Antibody mutants against bacterial glycine cleavage system H protein

The target, glycine cleavage system H protein: MAINGEFYFAKSHEWISKNADDKFYIGISDFAQSELGDVVYVSFPEVGKVYEKGDKIGEIESVKSVSEIYAPVSLKIISVNSKLNDNPELINRQPYDAGFVAEAEVSDSSDVDGLMDKNAYESFITSIHE

The starting antibody Fv, VH and VL: VH: QVQLQESGPGLVKPSETLSLTCTVSGFSVSSHPLHWVRQAPGKGLEWLGVIYPNGNTVYNTPFTSRLTISVDTSKNQFSLKLSSVTAADTAVYYCARRDDNALDHWGQGTLVTVSS VL: EIVLTQSPDFQSVTPKEKVTITCRASQSVNSYLHWYQQKPDQSPKLLIKHASTLESGIPSRFSGSGSGTDFTLTINSLEAEDAATYYCQQSNQLPYTFGQGTKLEIK

Predicted structure:
Amino acid sequence: MAINGEFYFAKSHEWISKNADDKFYIGISDFAQSELGDVVYVSFPEVGKVYEKGDKIGEIESVKSVSEIYAPVSLKIISVNSKLNDNPELINRQPYDAGFVAEAEVSDSSDVDGLMDKNAYESFITSIHE
Amino acid sequence: QVQLQESGPGLVKPSETLSLTCTVSGFSVSSHPLHWVRQAPGKGLEWLGVIYPNGNTVYNTPFTSRLTISVDTSKNQFSLKLSSVTAADTAVYYCARRDDNALDHWGQGTLVTVSS
Amino acid sequence: EIVLTQSPDFQSVTPKEKVTITCRASQSVNSYLHWYQQKPDQSPKLLIKHASTLESGIPSRFSGSGSGTDFTLTINSLEAEDAATYYCQQSNQLPYTFGQGTKLEIK
């Protein structure tokens, strides 16, 4: 499976990617997974639920800590990546592909324009760490 | 309805292995993280460890060399083995399910006494 | 590991009074703090999850508040059946840890 749309990032390190037929995928960035460490468990968002931007939608757990996942834009959860039940380490290994967390529907797709693109995000994480 | 029930010997000799089984119903052992917690008589609660749906385990530091948690999906059970027991291991042992990051259902507990 | 310290250790209370139990964490647990009730010879029962969310089936006289390091369990208008030991527990990191417990007795 390949996520091939453009990636947009929230300051809280979630990404969202618009793909074909207005399908959106969400997950956490490579920076976030590296800070969190080895993932052991995912608490998924509720399928079918509508979340507002900034709402907590789930959690990703490592031995070291729990990291909350927030909605990067207002969205409805369509499905969750159930492969993470057995293989949560996909978040570490392939955070932008097989390690995605959920599939969502976004009623106003222009809302992603308020997020950081890849280059802005890379500048952002450099500016807050090191 | 979610239920958990501990079973196993109530008396274990020092230096031997304490072995308990938790039988669950109303959910699959492979669908939630599953925990063991114990309580010495008249004392507080002590977390022992967790087994995750993928079989990964994490044990509390004092127990890492002696504790094994495992699952039997065909019987819908998970188990605890604690080796080289002493009188300090006398406690009520609880199995518990985690949901939404909290221990939402507990077994009734089983007292295990370590005595010669 | 994260140490949780409850206060008081013990309290004898009159029915219908308001009771407050505190839990202090040695480092931030964000909102990953849960409260359990344990009656004599029974297993613990989840009351409050995530600091303030009342578990289904728990009477509304129970409430929780706090975040970070300081948390409070409140019983508004204590009933005789509330005589029990109360524990806080953090799930912000492994190992999970419990407070030492607060025993409530009825006068």

The site centers on target strands bearing hydrophobic V40, Y41 and V66 and acidic E59, E61 and E68, together with the V63 to S65 loop and a helical patch around D86. Initially, VH P33, Y52 and P53 rest against target Y41, VH R98 forms a salt bridge with target E61, and VL Y32 lies against target V66.

Below, antibody residues carry VH or VL, and unprefixed residues are the target's. Numbering is sequential along each chain. Every structure and outcome here is a computational prediction, not a measurement. Each mutant is compared with the parent sequence, the best design up to that point.

Problem: What do VH R98K, VH N101S and VL Y32D do together?

Solution: The mutant ranks worse and is dropped. It has no reliable pose, so its contacts are unknown. Replacing VH R98 may disturb the E61 salt bridge, and aspartate at VL 32 may repel E68, which the tyrosine hydrogen-bonds, but no single mutation can be blamed.

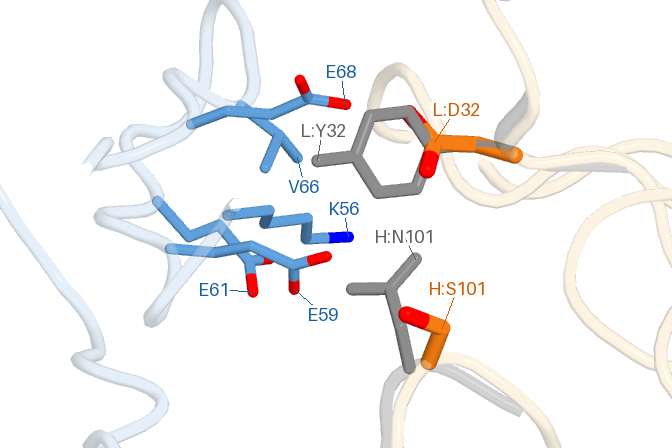
VL Y32D and VH N101S are overlaid on the parent pose, with old side chains gray, new ones orange, and target K56, E59, E61, V66 and E68 blue. The close-ups each come from a single predicted structure, whose polar contacts are dashed; a bond that most other predictions lack is treated as absent in the text.

Problem: How does VH N101F fare?

Solution: It is predicted to be beneficial and joins the parent sequence. The CDR-H3 asparagine only grazes E59 and V66, whereas phenylalanine packs against both and against E61. Its ring plausibly covers the valine and the glutamates' nonpolar stems. Elsewhere, VL Q93 gains a hydrogen bond to the K64 backbone, while VH P33 leaves Y41.

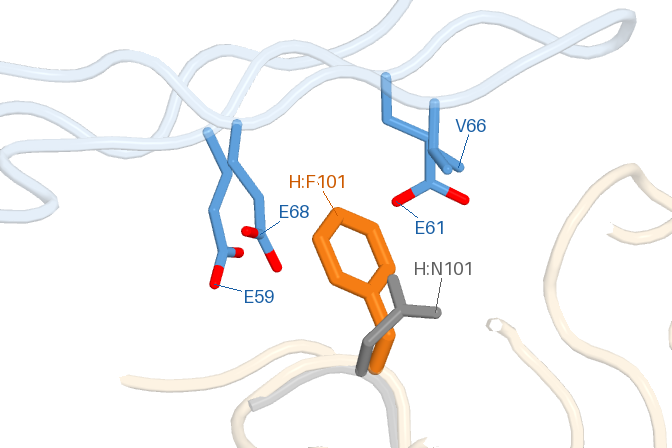
VH N101F is shown in the new pose with target E59, E61, V66 and E68.

Problem: What about VH P53W, VH N56W and VH F101Y?

Solution: This combination is computed to be strongly unfavorable. In the parent sequence, VH P53 touches Y41 and VH N56 hydrogen-bonds the V40 backbone. Two tryptophans may crowd CDR-H2, but the mutant cannot be placed with confidence, and the added hydroxyl at VH 101 could also matter.

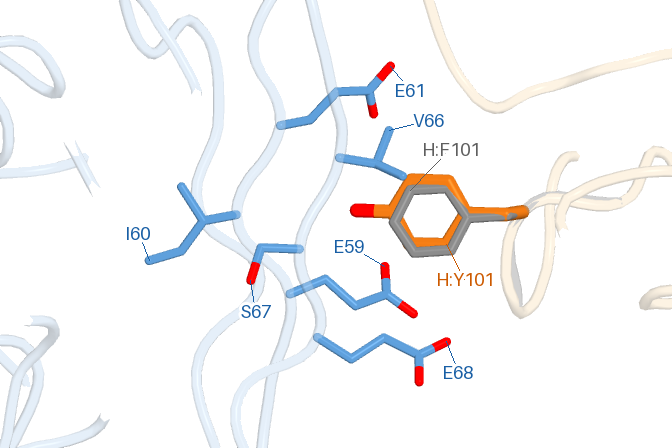
VH F101Y is overlaid on the parent pose near target E59, E61, V66 and E68.

Problem: What is the effect of VL Q93D?

Solution: It is predicted to be harmful. The CDR-L3 glutamine lies against K64 and hydrogen-bonds its backbone, while aspartate merely brushes K64 and S65. Reach and hydrogen bonding seem to matter more here than a charge opposite to the lysine's.

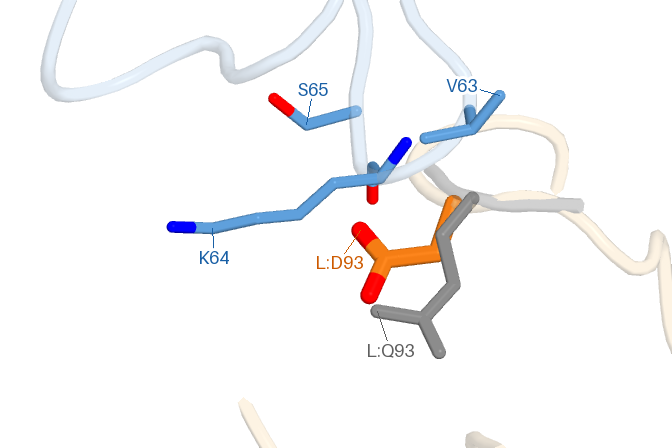
VL Q93D appears beside target V63, K64 and S65.

Problem: How do VH P53V, VH N54Y and VH R98N perform together?

Solution: They rank far worse, and no dependable pose emerges. Asparagine cannot reproduce the salt bridges from VH R98 to E59 and E61, and the hydrogen bonds from VH N54 to the V40 and N85 backbones may also be lost. The individual effects remain unresolved.

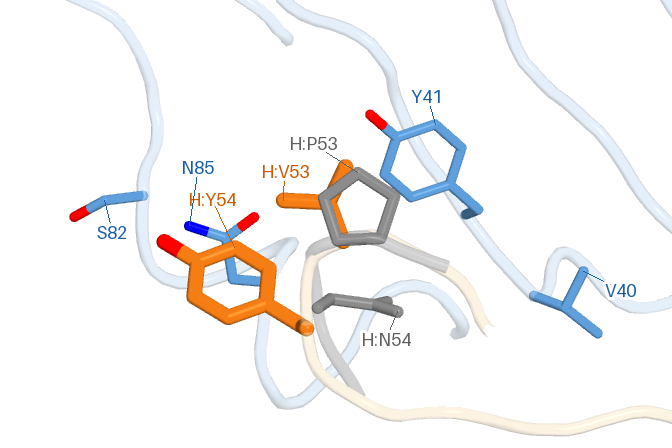
VH N54Y and VH P53V are overlaid on the parent pose near target V40, Y41, S82 and N85.

Problem: What happens with VH D100F?

Solution: It is predicted to be neutral and is not kept. The CDR-H3 aspartate pairs with K56 but sits near the like charges of E59 and E68; phenylalanine just skims S43. Losing attraction and repulsion together may balance out. VH N54 also shifts its backbone hydrogen bonding from V40 and N85 to D86.

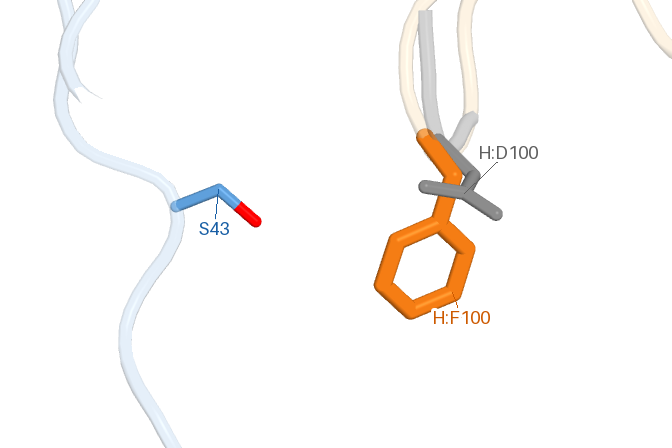
VH D100F is shown in the new pose with target S43.

Problem: And VH D100T?

Solution: This one ranks worse. Threonine gives up the K56 salt bridge and finds no lasting partner. Since phenylalanine removes the same charge without penalty, these contacts do not explain the difference.

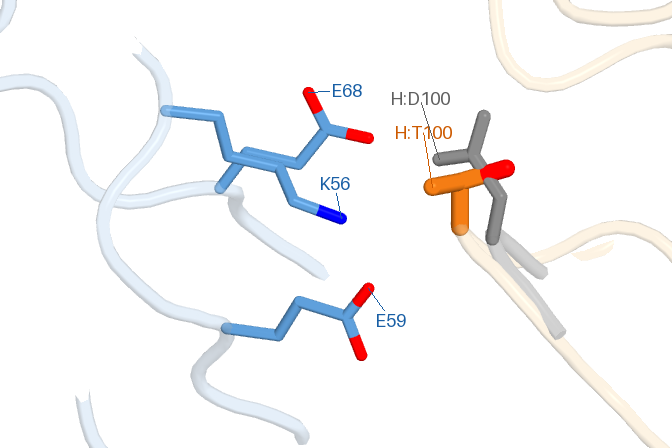
VH D100T appears with target K56, E59 and E68.

Problem: What comes of combining VH N54R, VH N56I and VL N92Y?

Solution: The set is predicted to be helpful, and all three enter the parent sequence. In CDR-H2, the asparagines' hydrogen bonds to the target backbone give way to a salt bridge from VH R54 to D86 and nonpolar contact from VH I56 to V40 and P88. VL 92, previously in only faint contact, now packs against S65 and V66 and forms a main-chain hydrogen bond with V66. VH D100 loses both its K56 bridge and its closeness to E68. Each new side chain appears to suit its surroundings, but the credit belongs to the group.

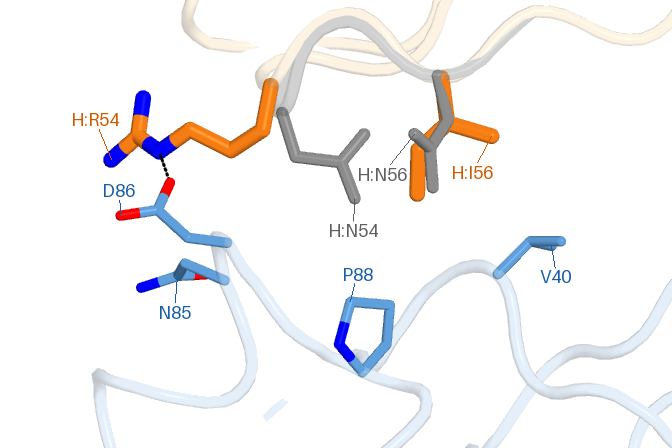
VH N54R and VH N56I are shown in the new pose with target V40, N85, D86 and P88.

Problem: How does VH F101W compare?

Solution: It is computed to be unfavorable. Tryptophan meets E59, E61 and V66 as phenylalanine does, but VL L94 loses its main-chain hydrogen bond with V63. The larger ring may nudge the neighboring interface out of position.

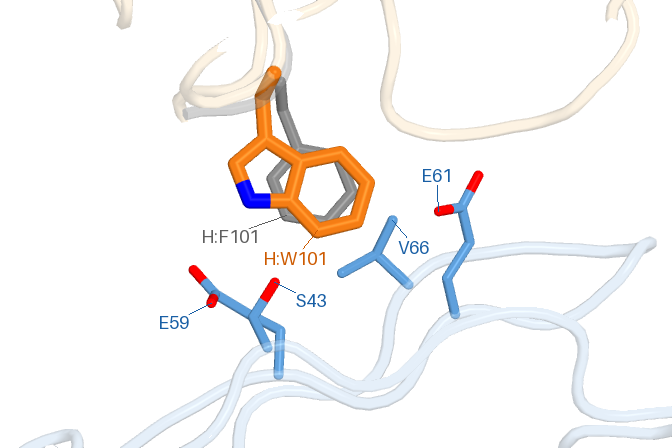
VH F101W appears with target S43, E59, E61 and V66.

Problem: What does VL L94K do?

Solution: It ranks better and is carried forward. The CDR-L3 leucine rests on V63 and shares a main-chain hydrogen bond with it. Lysine instead forms a salt bridge with E61, hydrogen-bonds the S62 backbone and pairs its main chain with that of K64. A long, positive side chain likely suits this acidic edge. VL Y32 also gains a hydrogen bond to E59, although VL Y92 loses its packing with S65 and VL Q93 its hydrogen bond to K64.

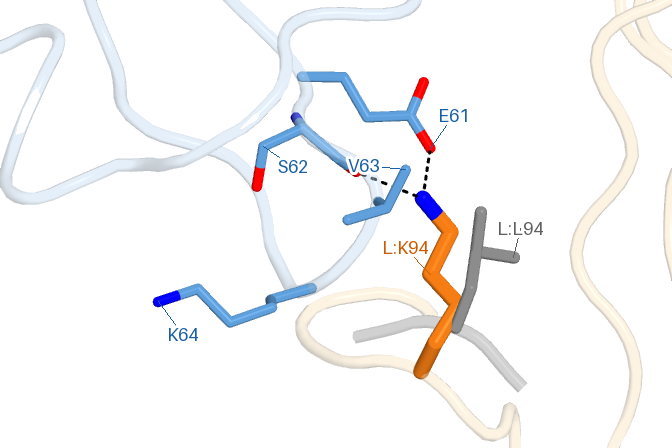
VL L94K appears with target E61, S62, V63 and K64.

Problem: Where does VL S91N rank?

Solution: It ranks worse. Both residues make only glancing contact with V66, so the effect may be indirect: VH F101 slips off E61, while VL Y96 gains a hydrogen bond to that glutamate.

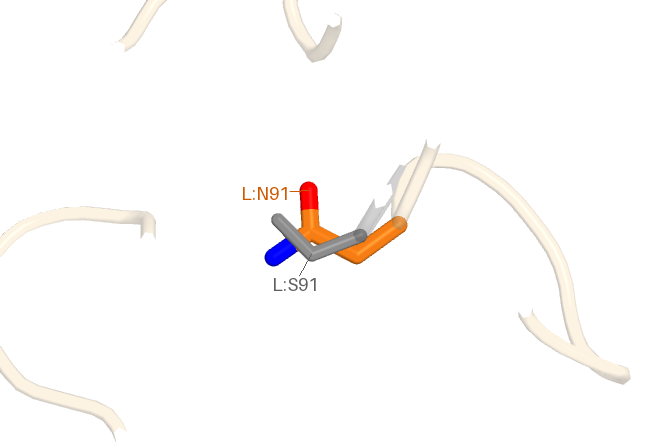
VL S91N is shown with no target residue near enough to draw.

Problem: What follows from the reversion VH F101N?

Solution: It is predicted to be deleterious. Asparagine hydrogen-bonds E59 but gives up the ring's packing, and VL Y92 no longer rests on V66. VL Y96 gains a hydrogen bond to E61, yet these polar contacts apparently cannot replace the buried surface.

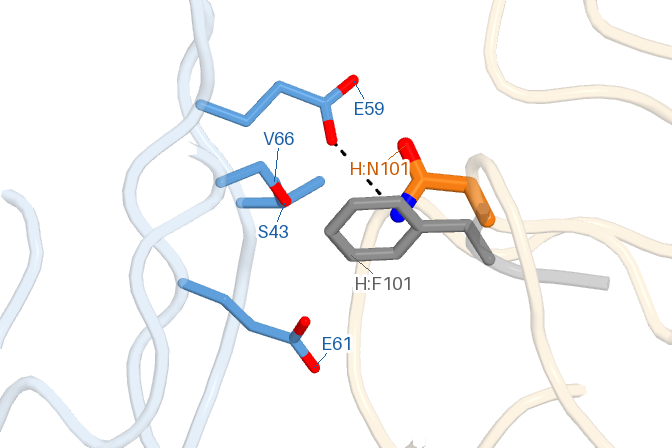
VH F101N appears with target S43, E59, E61 and V66.

Problem: What results from VH R98Y, VH F101V and VL Y92I?

Solution: The mutant ranks far worse. VH 98 trades its E61 salt bridge for contact with Y41, the valine at VH 101 scarcely reaches K56 and E59, and VL 92 retains only its main-chain bond with V66. Lost charge pairing and lost packing could both contribute.

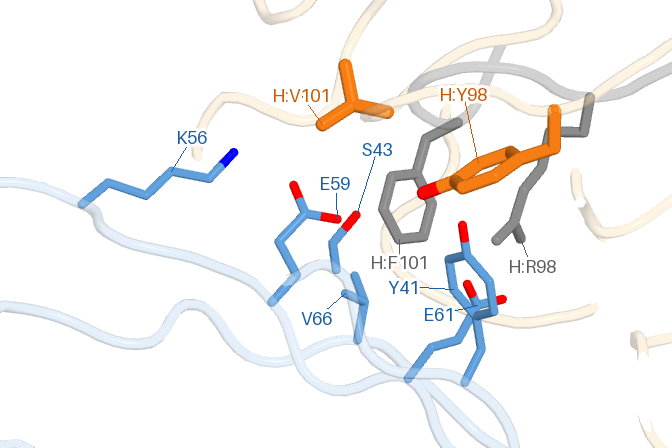
VH F101V and VH R98Y appear with target Y41, S43, K56, E59, E61 and V66.

Problem: How does VH F101L fare?

Solution: It is predicted to be harmful. Leucine only brushes E59, E61 and V66, which phenylalanine covers, and VL Y96 again picks up a hydrogen bond to E61. Hydrophobicity alone seems insufficient without the ring's size and flat shape.

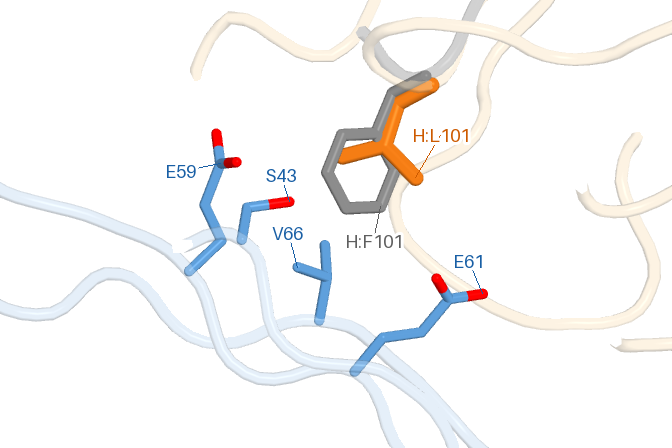
VH F101L appears with target S43, E59, E61 and V66.

Problem: What is the effect of VL Y92L?

Solution: It is predicted to be harmless, and the parent sequence stays unchanged. Leucine loses the packing against V66 but keeps the main-chain hydrogen bond, while VL Q93 settles against S65. The aromatic ring therefore seems dispensable here.

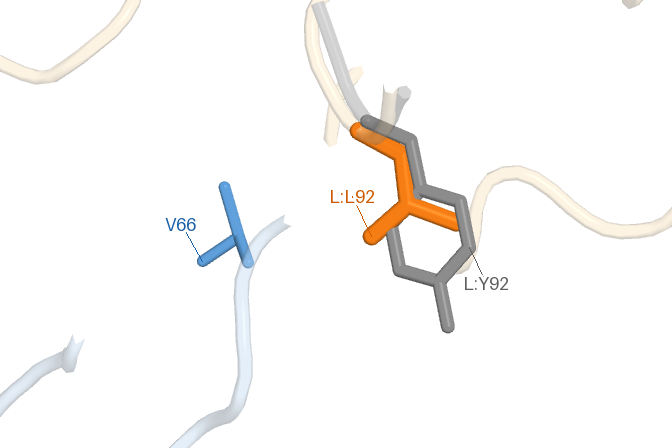
VL Y92L appears beside target V66.

The best design overall ranks far better than the start and has a confidently predicted interface. It carries VH N54R, VH N56I, VH N101F, VL N92Y and VL L94K.

Its sequence: VH: QVQLQESGPGLVKPSETLSLTCTVSGFSVSSHPLHWVRQAPGKGLEWLGVIYPRGITVYNTPFTSRLTISVDTSKNQFSLKLSSVTAADTAVYYCARRDDFALDHWGQGTLVTVSS VL: EIVLTQSPDFQSVTPKEKVTITCRASQSVNSYLHWYQQKPDQSPKLLIKHASTLESGIPSRFSGSGSGTDFTLTINSLEAEDAATYYCQQSYQKPYTFGQGTKLEIK

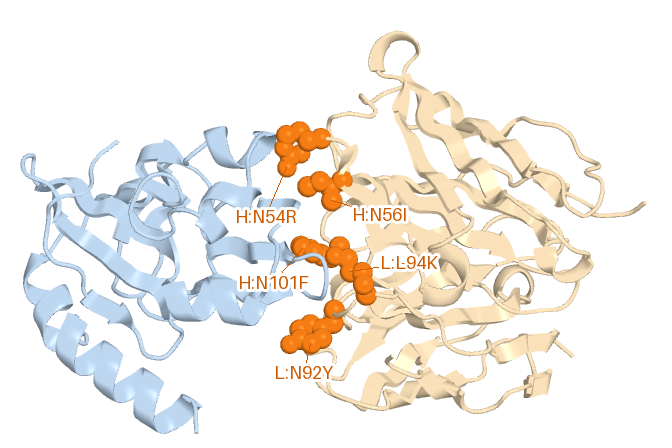
The final complex shows the target in pale blue and the antibody in pale orange, with side chains that differ from the start as orange spheres.

Against this target, the predictions favor positive charges facing the acidic residues: VH R98 and VL K94 at E61, and VH R54 at D86. They favor phenylalanine at VH 101 across E59, E61 and V66, with VL Y32 hydrogen-bonding E59 and E68 nearby. VH P33, VH Y52, VH P53 and VH I56 supply nonpolar surface for V40 and Y41, while VL 92 accepts tyrosine or leucine and bonds to V66 through its backbone. Of the retained mutations, only VH N101F and VL L94K are supported individually.

The predictions disfavor asparagine, leucine or tryptophan at VH 101, threonine at VH 100, asparagine at VL 91 and aspartate at VL 93. Every mutant replacing VH R98 also ranks worse, though always alongside other mutations, so keeping that arginine is the cautious choice.